# Mutations in a nanobody designed against a Flavobacteriales phage protein

The starting design is a nanobody (VHH) modelled against a largely helical surface of a phage protein from Flavobacteriales.

Target sequence: MKRQNKYRKFQLQQKNIEALEKENSRFKRVYSEYENMSNELWNLENSNGEPVPDDFINAMVLQASYLEDEIEDWLLQFNEKKTKIQH

Starting design: EVQLLESGGGEVQPGGSLRLSCAASGFTVGDNEVHWYRQAPGKQREWVSTIFWLGVILYASSVKGRFTISRDNAKNTLYLQMSSLRAEDTAVYYCAKARGSVALRPESWYWGQGTLVTVKP

The predicted pose of the binder on its target:
């Protein structure tokens, strides 16, 4: 069984993310930075390379959580807009 | 083409203050994640602080409350205001930027030449 990247939370919402990326360049950059950070954090945890200092890693995990919060806000607003348009 | 040039280092007494500057060219400081690192003699480079393009600021625990990172987008310059300096803050201070998107291993980053800060005992 393949381990899931614990730093990525939006795999089930990719269709909405793709729609938001086409509509808004700020969101596209926010999501791109989130994905790059999440992948880098995952790769560091699963690599045999030199250790990276914990203080820096903890700070980057905190930044990733801020990006997650912003993406969640974007997705919430997008889903609310879709619900209003359908009714 | 990316260049980073640190200045403002010098000698200070314990408890003193200094402001470091990093003049950047080849990229816009306000559109990028930019970092301060430091390296004491015989030690590995140590992360100090980061300012992210959206303005989030993070500090290493050893400097939090004493150091302040900031930027001036009109001058394309990054700053580190250091206060309450201690002997263990003696190091060469570098500003740095990753190539392209976020990379957490610094081997491929752009680095300045550094500026020396000496806190005299």
């Amino acid at each position: 069984m393949k381990r899931q990247n614990k730093y990525r939370k939006f795999q089930l919402q990719q269709k909405n993310i793709e729609a938001l990326e086409k509509e808004n360049s700020r969101f596209k950059r926010v999501y791109s930075e989130y994905e790059n950070m999440s992948n880098e954090l995952w790769n560091l945890e699963n690599s045999n390379g030199e250790p990276v200092p914990d203080d820096f890693i903890n700070a980057m995990v905190l930044q990733a959580s801020y990006l997650e919060d912003e993406i969640e806000d974007w997705l919430l607003q997008f889903n609310e807009k879709k619900t209003k348009i359908q009714h | 083409e990316v260049q980073l040039l640190e200045s403002g280092g010098g000698e200070v007494q314990p408890g003193g203050s200094l402001r470091l500057s990093c003049a950047a060219s080849g990229f816009t400081v306000g559109d990028n994640e930019v970092h301060w690192y430091r390296q004491a003699p015989g030690k590995q480079r140590e992360w100090v602080s980061t300012i992210f393009w959206l303005g989030v600021i993070l500090y290493a625990s050893s400097v939090k409350g004493r150091f302040t990172i900031s930027r001036d987008n009109a001058k394309n310059t990054l700053y580190l205001q250091m206060s309450s300096l201690r002997a263990e803050d003696t190091a060469v201070y570098y500003c740095a930027k990753a190539r392209g998107s976020v990379a957490l291993r610094p081997e491929s980053w752009y680095w300045g030449q550094g500026t020396l800060v000496t806190v005299k005992p």

Numbering is sequential along each chain and follows no antibody scheme. CDR1 sits near target R29 and E33, while CDR2 reaches from that helix to the one bearing target M60 and Q63. CDR3 extends along the first helix to the loop around target E50, and framework residues W47 and S61 meet target D55. All structures are predictions, and every binding outcome is computed from them rather than measured.

## Trial 1: W53Y and R105N

Binder W53 lies against target R29, V30 and E33, hydrogen-bonding to the last, while R105 bonds to target S47 and the E50 backbone. Mutating both is predicted to weaken binding greatly. No reliable pose emerges, and the two effects cannot be separated.

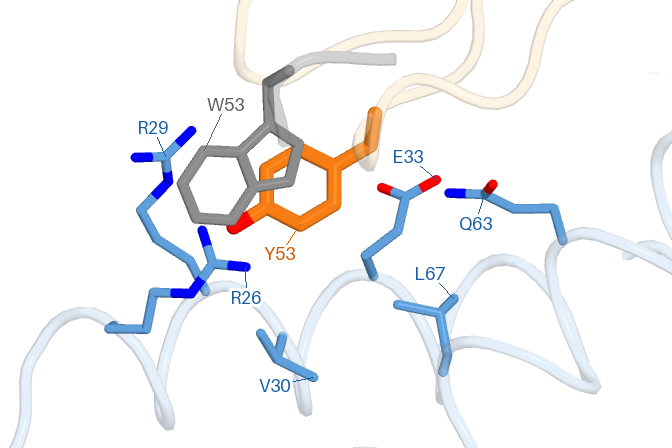
W53Y near target R29, V30 and E33, with the old side chain gray, the new one orange and target residues blue. These views use one predicted model apiece and draw its polar contacts as dashes; the discussion ignores those that don't recur across predictions.

## Trial 2: F52I and S101I

Binder F52 rests on target M60 and Q63, and S101 hydrogen-bonds to target N36. The calculation strongly disfavors the pair of isoleucines. The binder cannot be placed with confidence, so either mutation could be responsible.

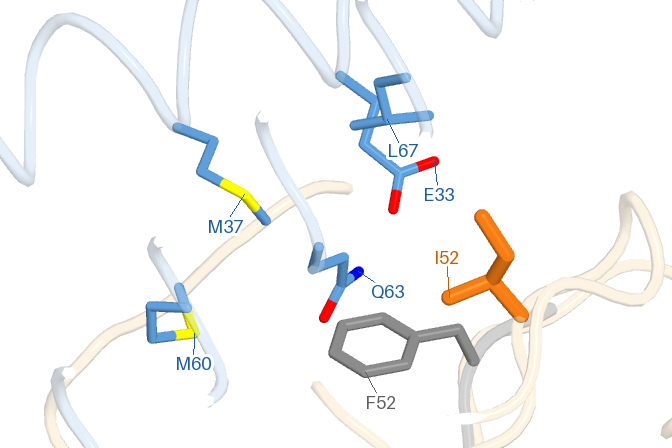
F52I beside target M37, M60 and Q63.

## Trial 3: W53R

Arginine replaces the tryptophan covering target R29, V30 and E33. This variant is predicted to bind far worse. Its pose is uncertain, but losing a broad ring and adding positive charge near target R29 are plausible causes.

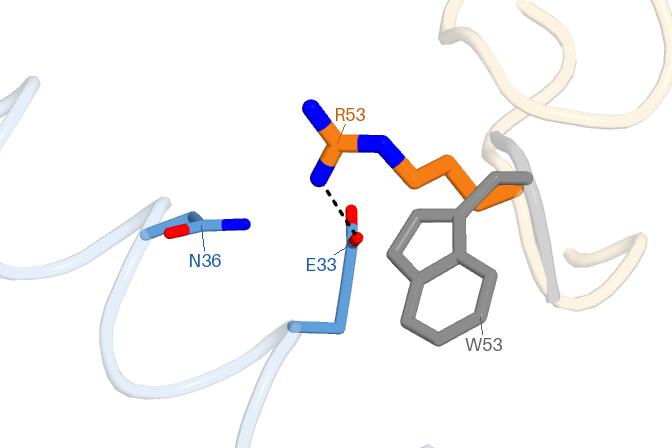
W53R near target E33 and N36, with the old binder overlaid on the new pose.

## Trial 4: D31Y

Binder D31, whose backbone hydrogen-bonds to target R29, becomes tyrosine. The predicted effect is strongly negative. No dependable pose results, although a small acidic side chain may suit the neighbouring arginine better than a bulky ring.

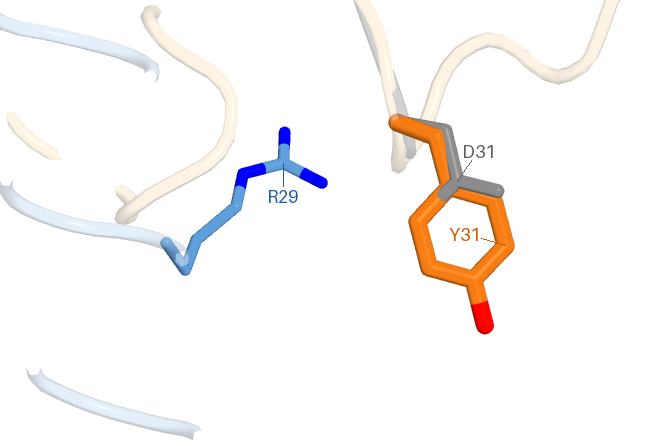
D31Y near target R29, with the old binder overlaid on the new pose.

## Trial 5: E33N

Binder E33, which sits close to the target's own E33, becomes asparagine. The mutation is predicted to strengthen binding and enters the running best. N33 hydrogen-bonds to that glutamate, which binder V102 now also contacts. A neutral amide probably helps by replacing repulsion with a polar bond.

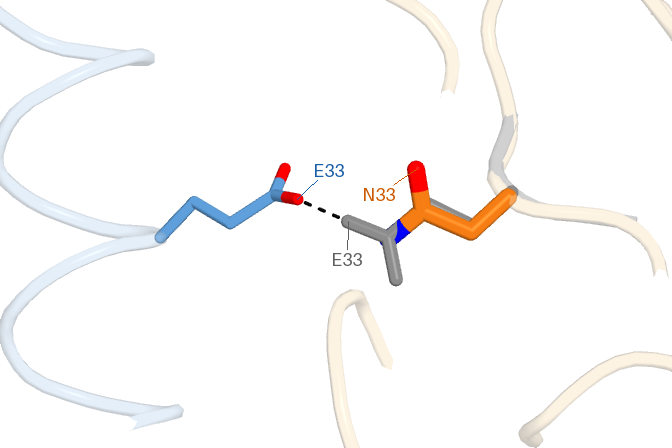
E33N opposite target E33.

## Trial 6: S101G and R105L

Binder S101 bonds to target N36, while R105 lies along target L44 and G49 and bonds to S47 and E50. With glycine and leucine there, the design is predicted to bind much worse. G101 has no persistent contact, and L105 only grazes target V52. The lost hydrogen bonds probably matter, though neither mutation is isolated.

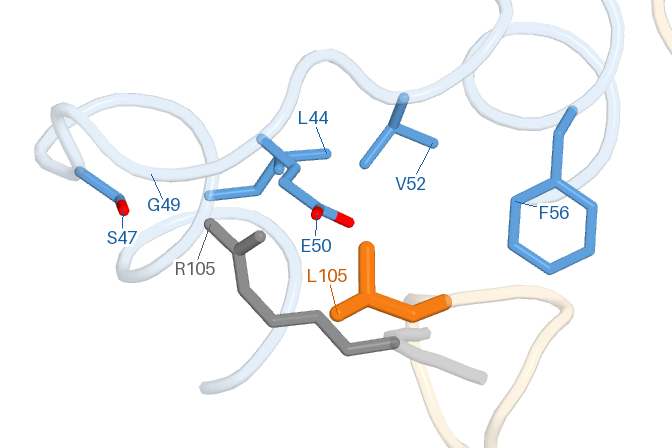
R105L beside target L44, S47, E50 and V52.

## Trial 7: L104Y and W109I

Binder L104 nestles among target L41, L44, F56 and M60, with its backbone bonded to E40. Binder W109 also touches target F56. The double mutation is heavily disfavored by the calculation. Y104 bonds to target E40 but leaves L41 and F56, and I109 makes no lasting contact, suggesting a cost to uncovering this hydrophobic patch.

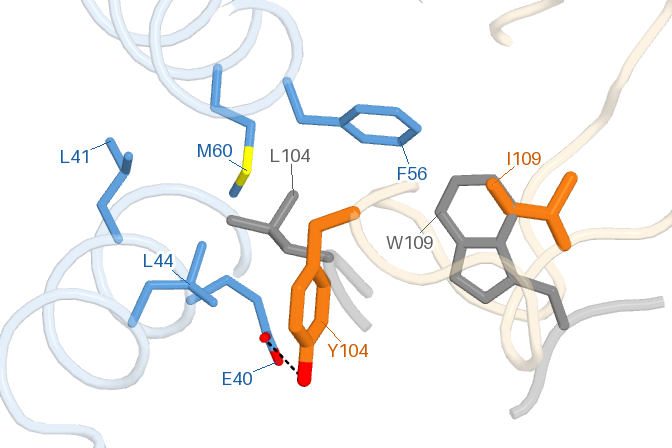
L104Y and W109I around target E40, L44, F56 and M60.

## Trial 8: N32S and N33D

Binder N32 only brushes target R29, whereas N33 hydrogen-bonds to target E33. Together the mutations have a negative predicted effect. S32 remains peripheral, D33 puts an acid back beside the target glutamate, and L104 loses its bond to target E40. Renewed repulsion is the likely explanation, though N33D is not tested alone.

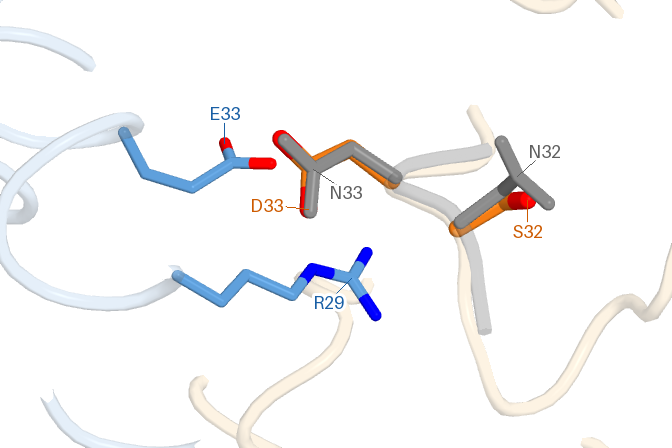
N32S and N33D near target R29 and E33.

## Trial 9: L54Y

Tyrosine replaces binder L54, which makes glancing contact with target R26, V30, L67 and E70. Binding is predicted to weaken. Y54 lies against target Q63 and L67 and bonds to Q63, but the hydrogen bonds from N33 to target E33 and from L104 to target E40 disappear. Accommodating the ring may disturb the wider fit.

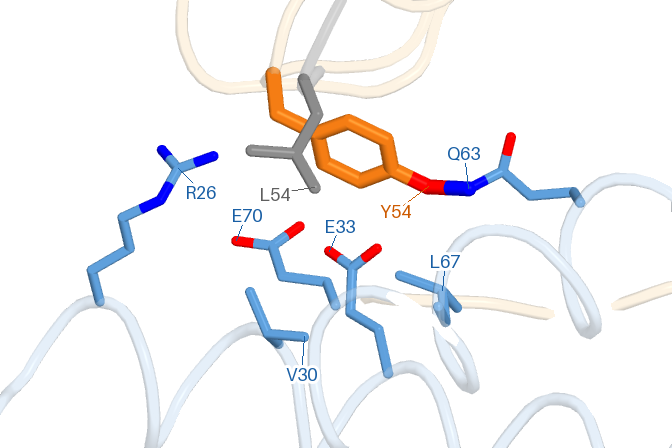
L54Y among target R26, Q63, L67 and E70.

## Trial 10: L54Y and V102I

The same tyrosine is paired with isoleucine in place of binder V102, which contacts target E33, N36 and M37. This design is predicted to bind worse than the running best. Y54 again meets target Q63 and L67, while I102 keeps only target N36 and M37. The extra methyl group evidently does not offset the tyrosine.

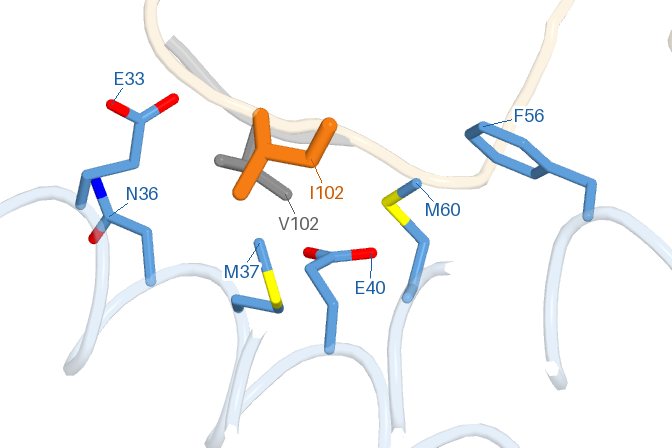
V102I beside target E33, N36 and M37.

## Trial 11: L104E and R105Q

Binder L104 occupies the hydrophobic patch around target L41 and F56, and R105 holds the adjoining loop. Their replacement is predicted to weaken binding sharply. No trustworthy pose remains. A carboxylate should suit that patch poorly, and glutamine has less reach than arginine, so both may contribute.

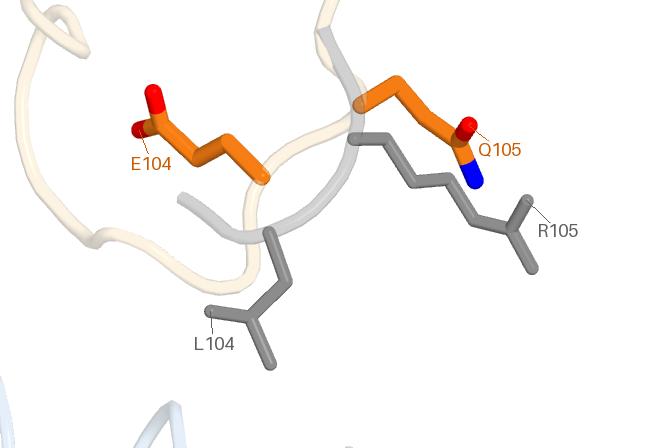
L104E and R105Q, with the old binder overlaid on the new pose and no target residue near enough to draw.

## Trial 12: L58F

Binder L58, resting on target A59, becomes phenylalanine. Predicted binding is essentially unchanged, and the running best keeps leucine. The ring additionally reaches target L62 and Q63, but the contacts do not explain why this brings no benefit.

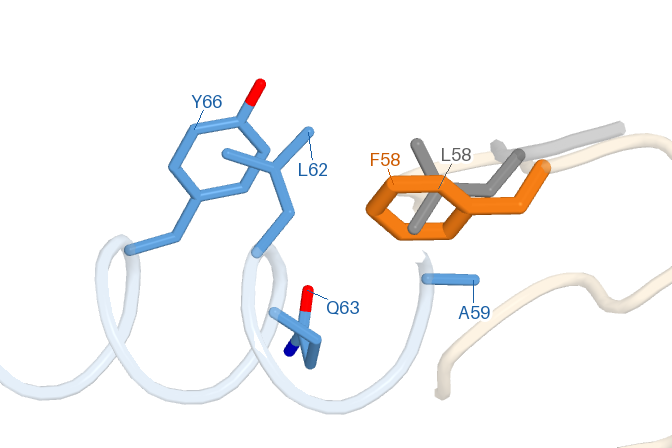
L58F beside target A59, L62, Q63 and Y66.

## Trial 13: T50W and L104Y

Binder T50 scarcely reaches target M60, part of the patch that L104 covers. Enlarging both has a large negative predicted effect. W50 contacts target M37, A59, M60 and Q63, while Y104 shifts to target V52, P53 and F56. Hydrogen bonds to target D55 and N36 are lost, suggesting that the added bulk displaces the binder.

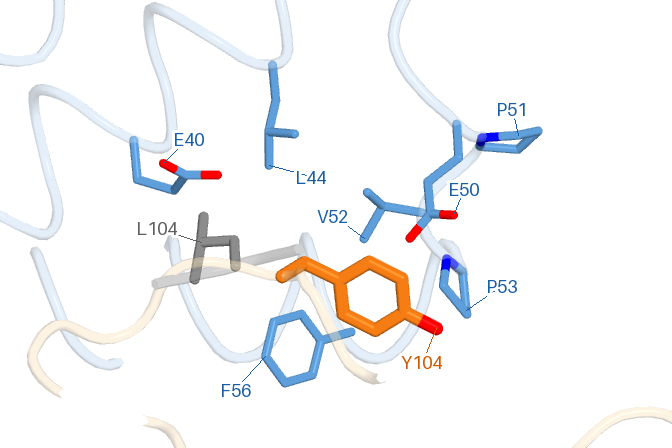
L104Y near target V52, P53 and F56.

## Trial 14: F52E

Glutamate replaces the binder ring that sits on target M60 and Q63. The variant is predicted to bind far worse. E52 only skims target Q63 and L67, and the framework loses contacts with target D55. A charge is probably poorly accommodated beside the nonpolar methionine.

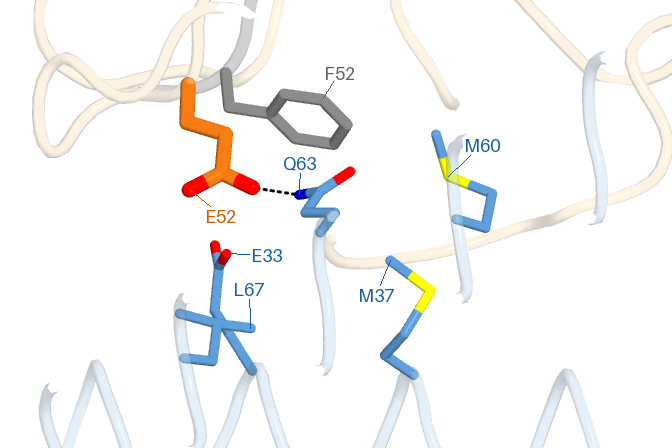
F52E among target M60, Q63 and L67.

## Trial 15: T50M

Binder T50, in marginal contact with target M60, becomes methionine. The calculation disfavors the mutation. M50 now presses against target M60, but R105 loses its packing with target L44 and G49. The local gain may come at the expense of how CDR3 sits.

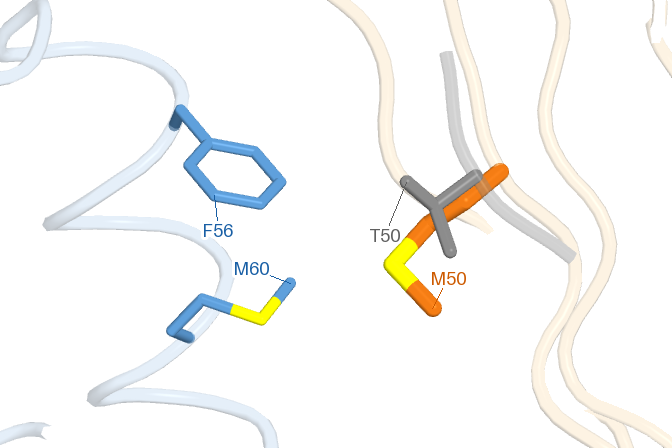
T50M beside target F56 and M60.

## Trial 16: F52S and L54D

Binder F52 covers target M60 and Q63, while L54 lies loosely near target R26 and E70. The pair is favored by the calculation and joins the running best. D54 forms a salt bridge with target R26, despite the like charge of nearby E70. S52 hardly meets target Q63, and hydrogen bonds from W53 and S61 vanish, though binder H35 gains contact with target F56. The salt bridge may outweigh the losses, but neither mutation is isolated.

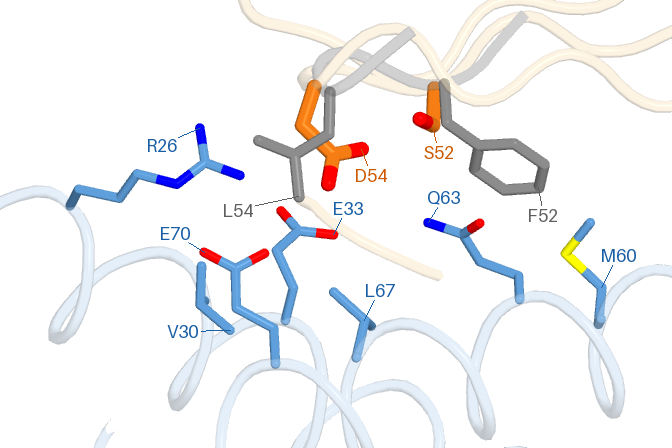
F52S and L54D near target R26, M60, Q63 and E70.

## Trial 17: S52N

Asparagine replaces binder S52, which lightly touches target Q63. The predicted effect is neutral, so serine stays. N52 is similarly detached, suggesting that neither small polar residue contributes much here.

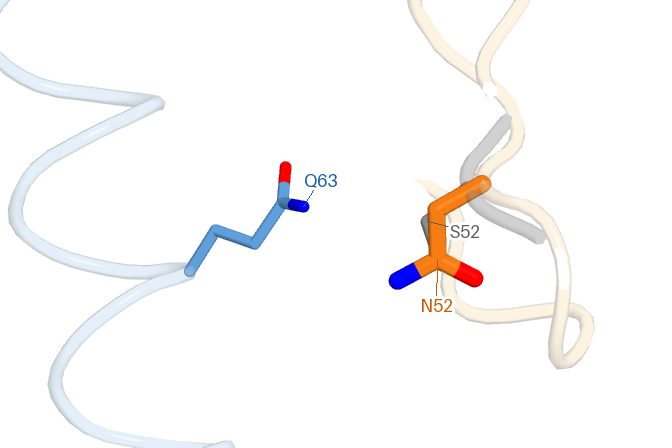
S52N near target Q63.

## Trial 18: S52F and E107A

Binder S52 and E107 make only slight contact with target Q63 and E50, respectively. The double mutant is predicted to bind better and becomes the running best. F52 regains target M60 and Q63, and the A107 backbone hydrogen-bonds to target E50. D54 now bonds to target Q63, while salt bridges to target R26 and R29 are lost. Restored packing and removal of an acid near target E50 could both help.

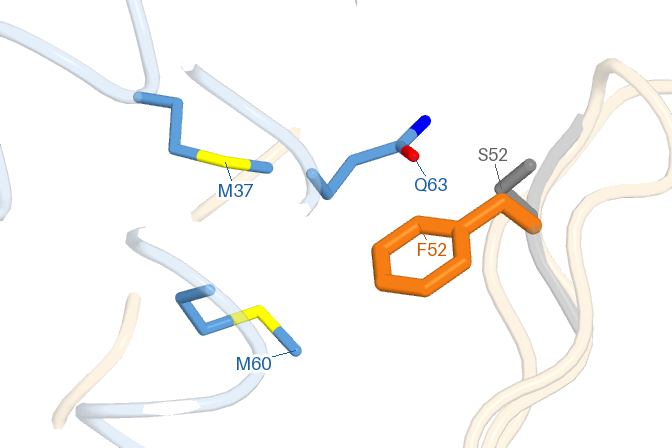
S52F beside target M37, M60 and Q63.

## Trial 19: A107E and W109F

Binder A107 bonds through its backbone to target E50, and W109 leans on target F56. The mutations leave predicted binding about the same and are not kept. E107 contacts target E50 despite their like charges, and F109 still meets target F56. Both may be tolerated, or their effects may cancel.

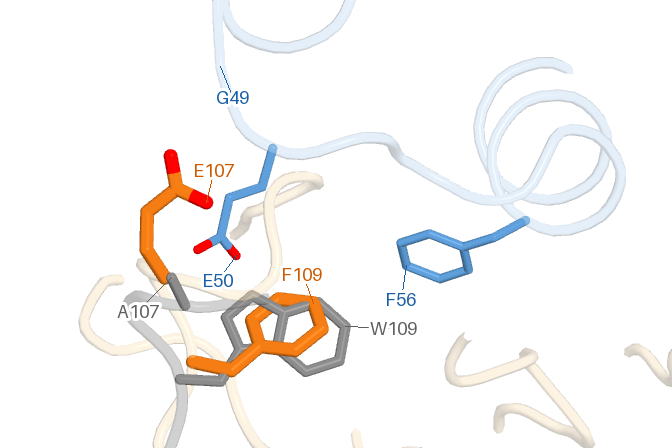
A107E and W109F near target G49, E50 and F56.

## The design carrying E33N, L54D and E107A

The overall best comes from trial 18. It is predicted to bind far better than the start, and its interface is modelled with confidence.

Final design: EVQLLESGGGEVQPGGSLRLSCAASGFTVGDNNVHWYRQAPGKQREWVSTIFWDGVILYASSVKGRFTISRDNAKNTLYLQMSSLRAEDTAVYYCAKARGSVALRPASWYWGQGTLVTVKP

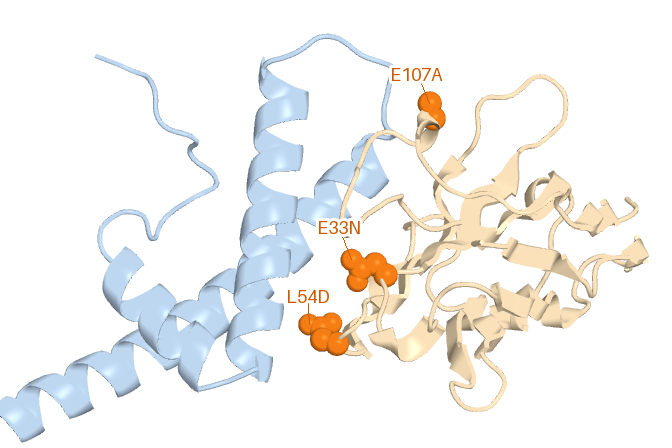
The final complex, with the target pale blue, the binder pale orange and side chains that differ from the start as orange spheres.

## What the predictions favor against this target

The predictions favor a hydrophobic centre bordered by hydrogen bonds. Binder L104 covers target L41, L44, F56 and M60, supported at F56 by binder W47 and an aromatic residue at 109. Binder S101 and R105 bond to target N36 and the S47–E50 loop, respectively, although the evidence for these CDR3 positions comes from paired mutations. In CDR2, tryptophan is preferred at 53, and phenylalanine suits 52, though serine is tolerated alongside D54.

Charge preferences appear local. The best design places aspartate at binder positions 31 and 54, near target R29 and Q63, a neutral hydrogen-bond donor at 33, and alanine at 107. The calculations argue against acids at binder positions 33 and 52, arginine at 53, tyrosine at 31 or 54, larger residues at 50, and combinations that replace L104 or R105. Added local contact is a poor guide when it costs contacts elsewhere.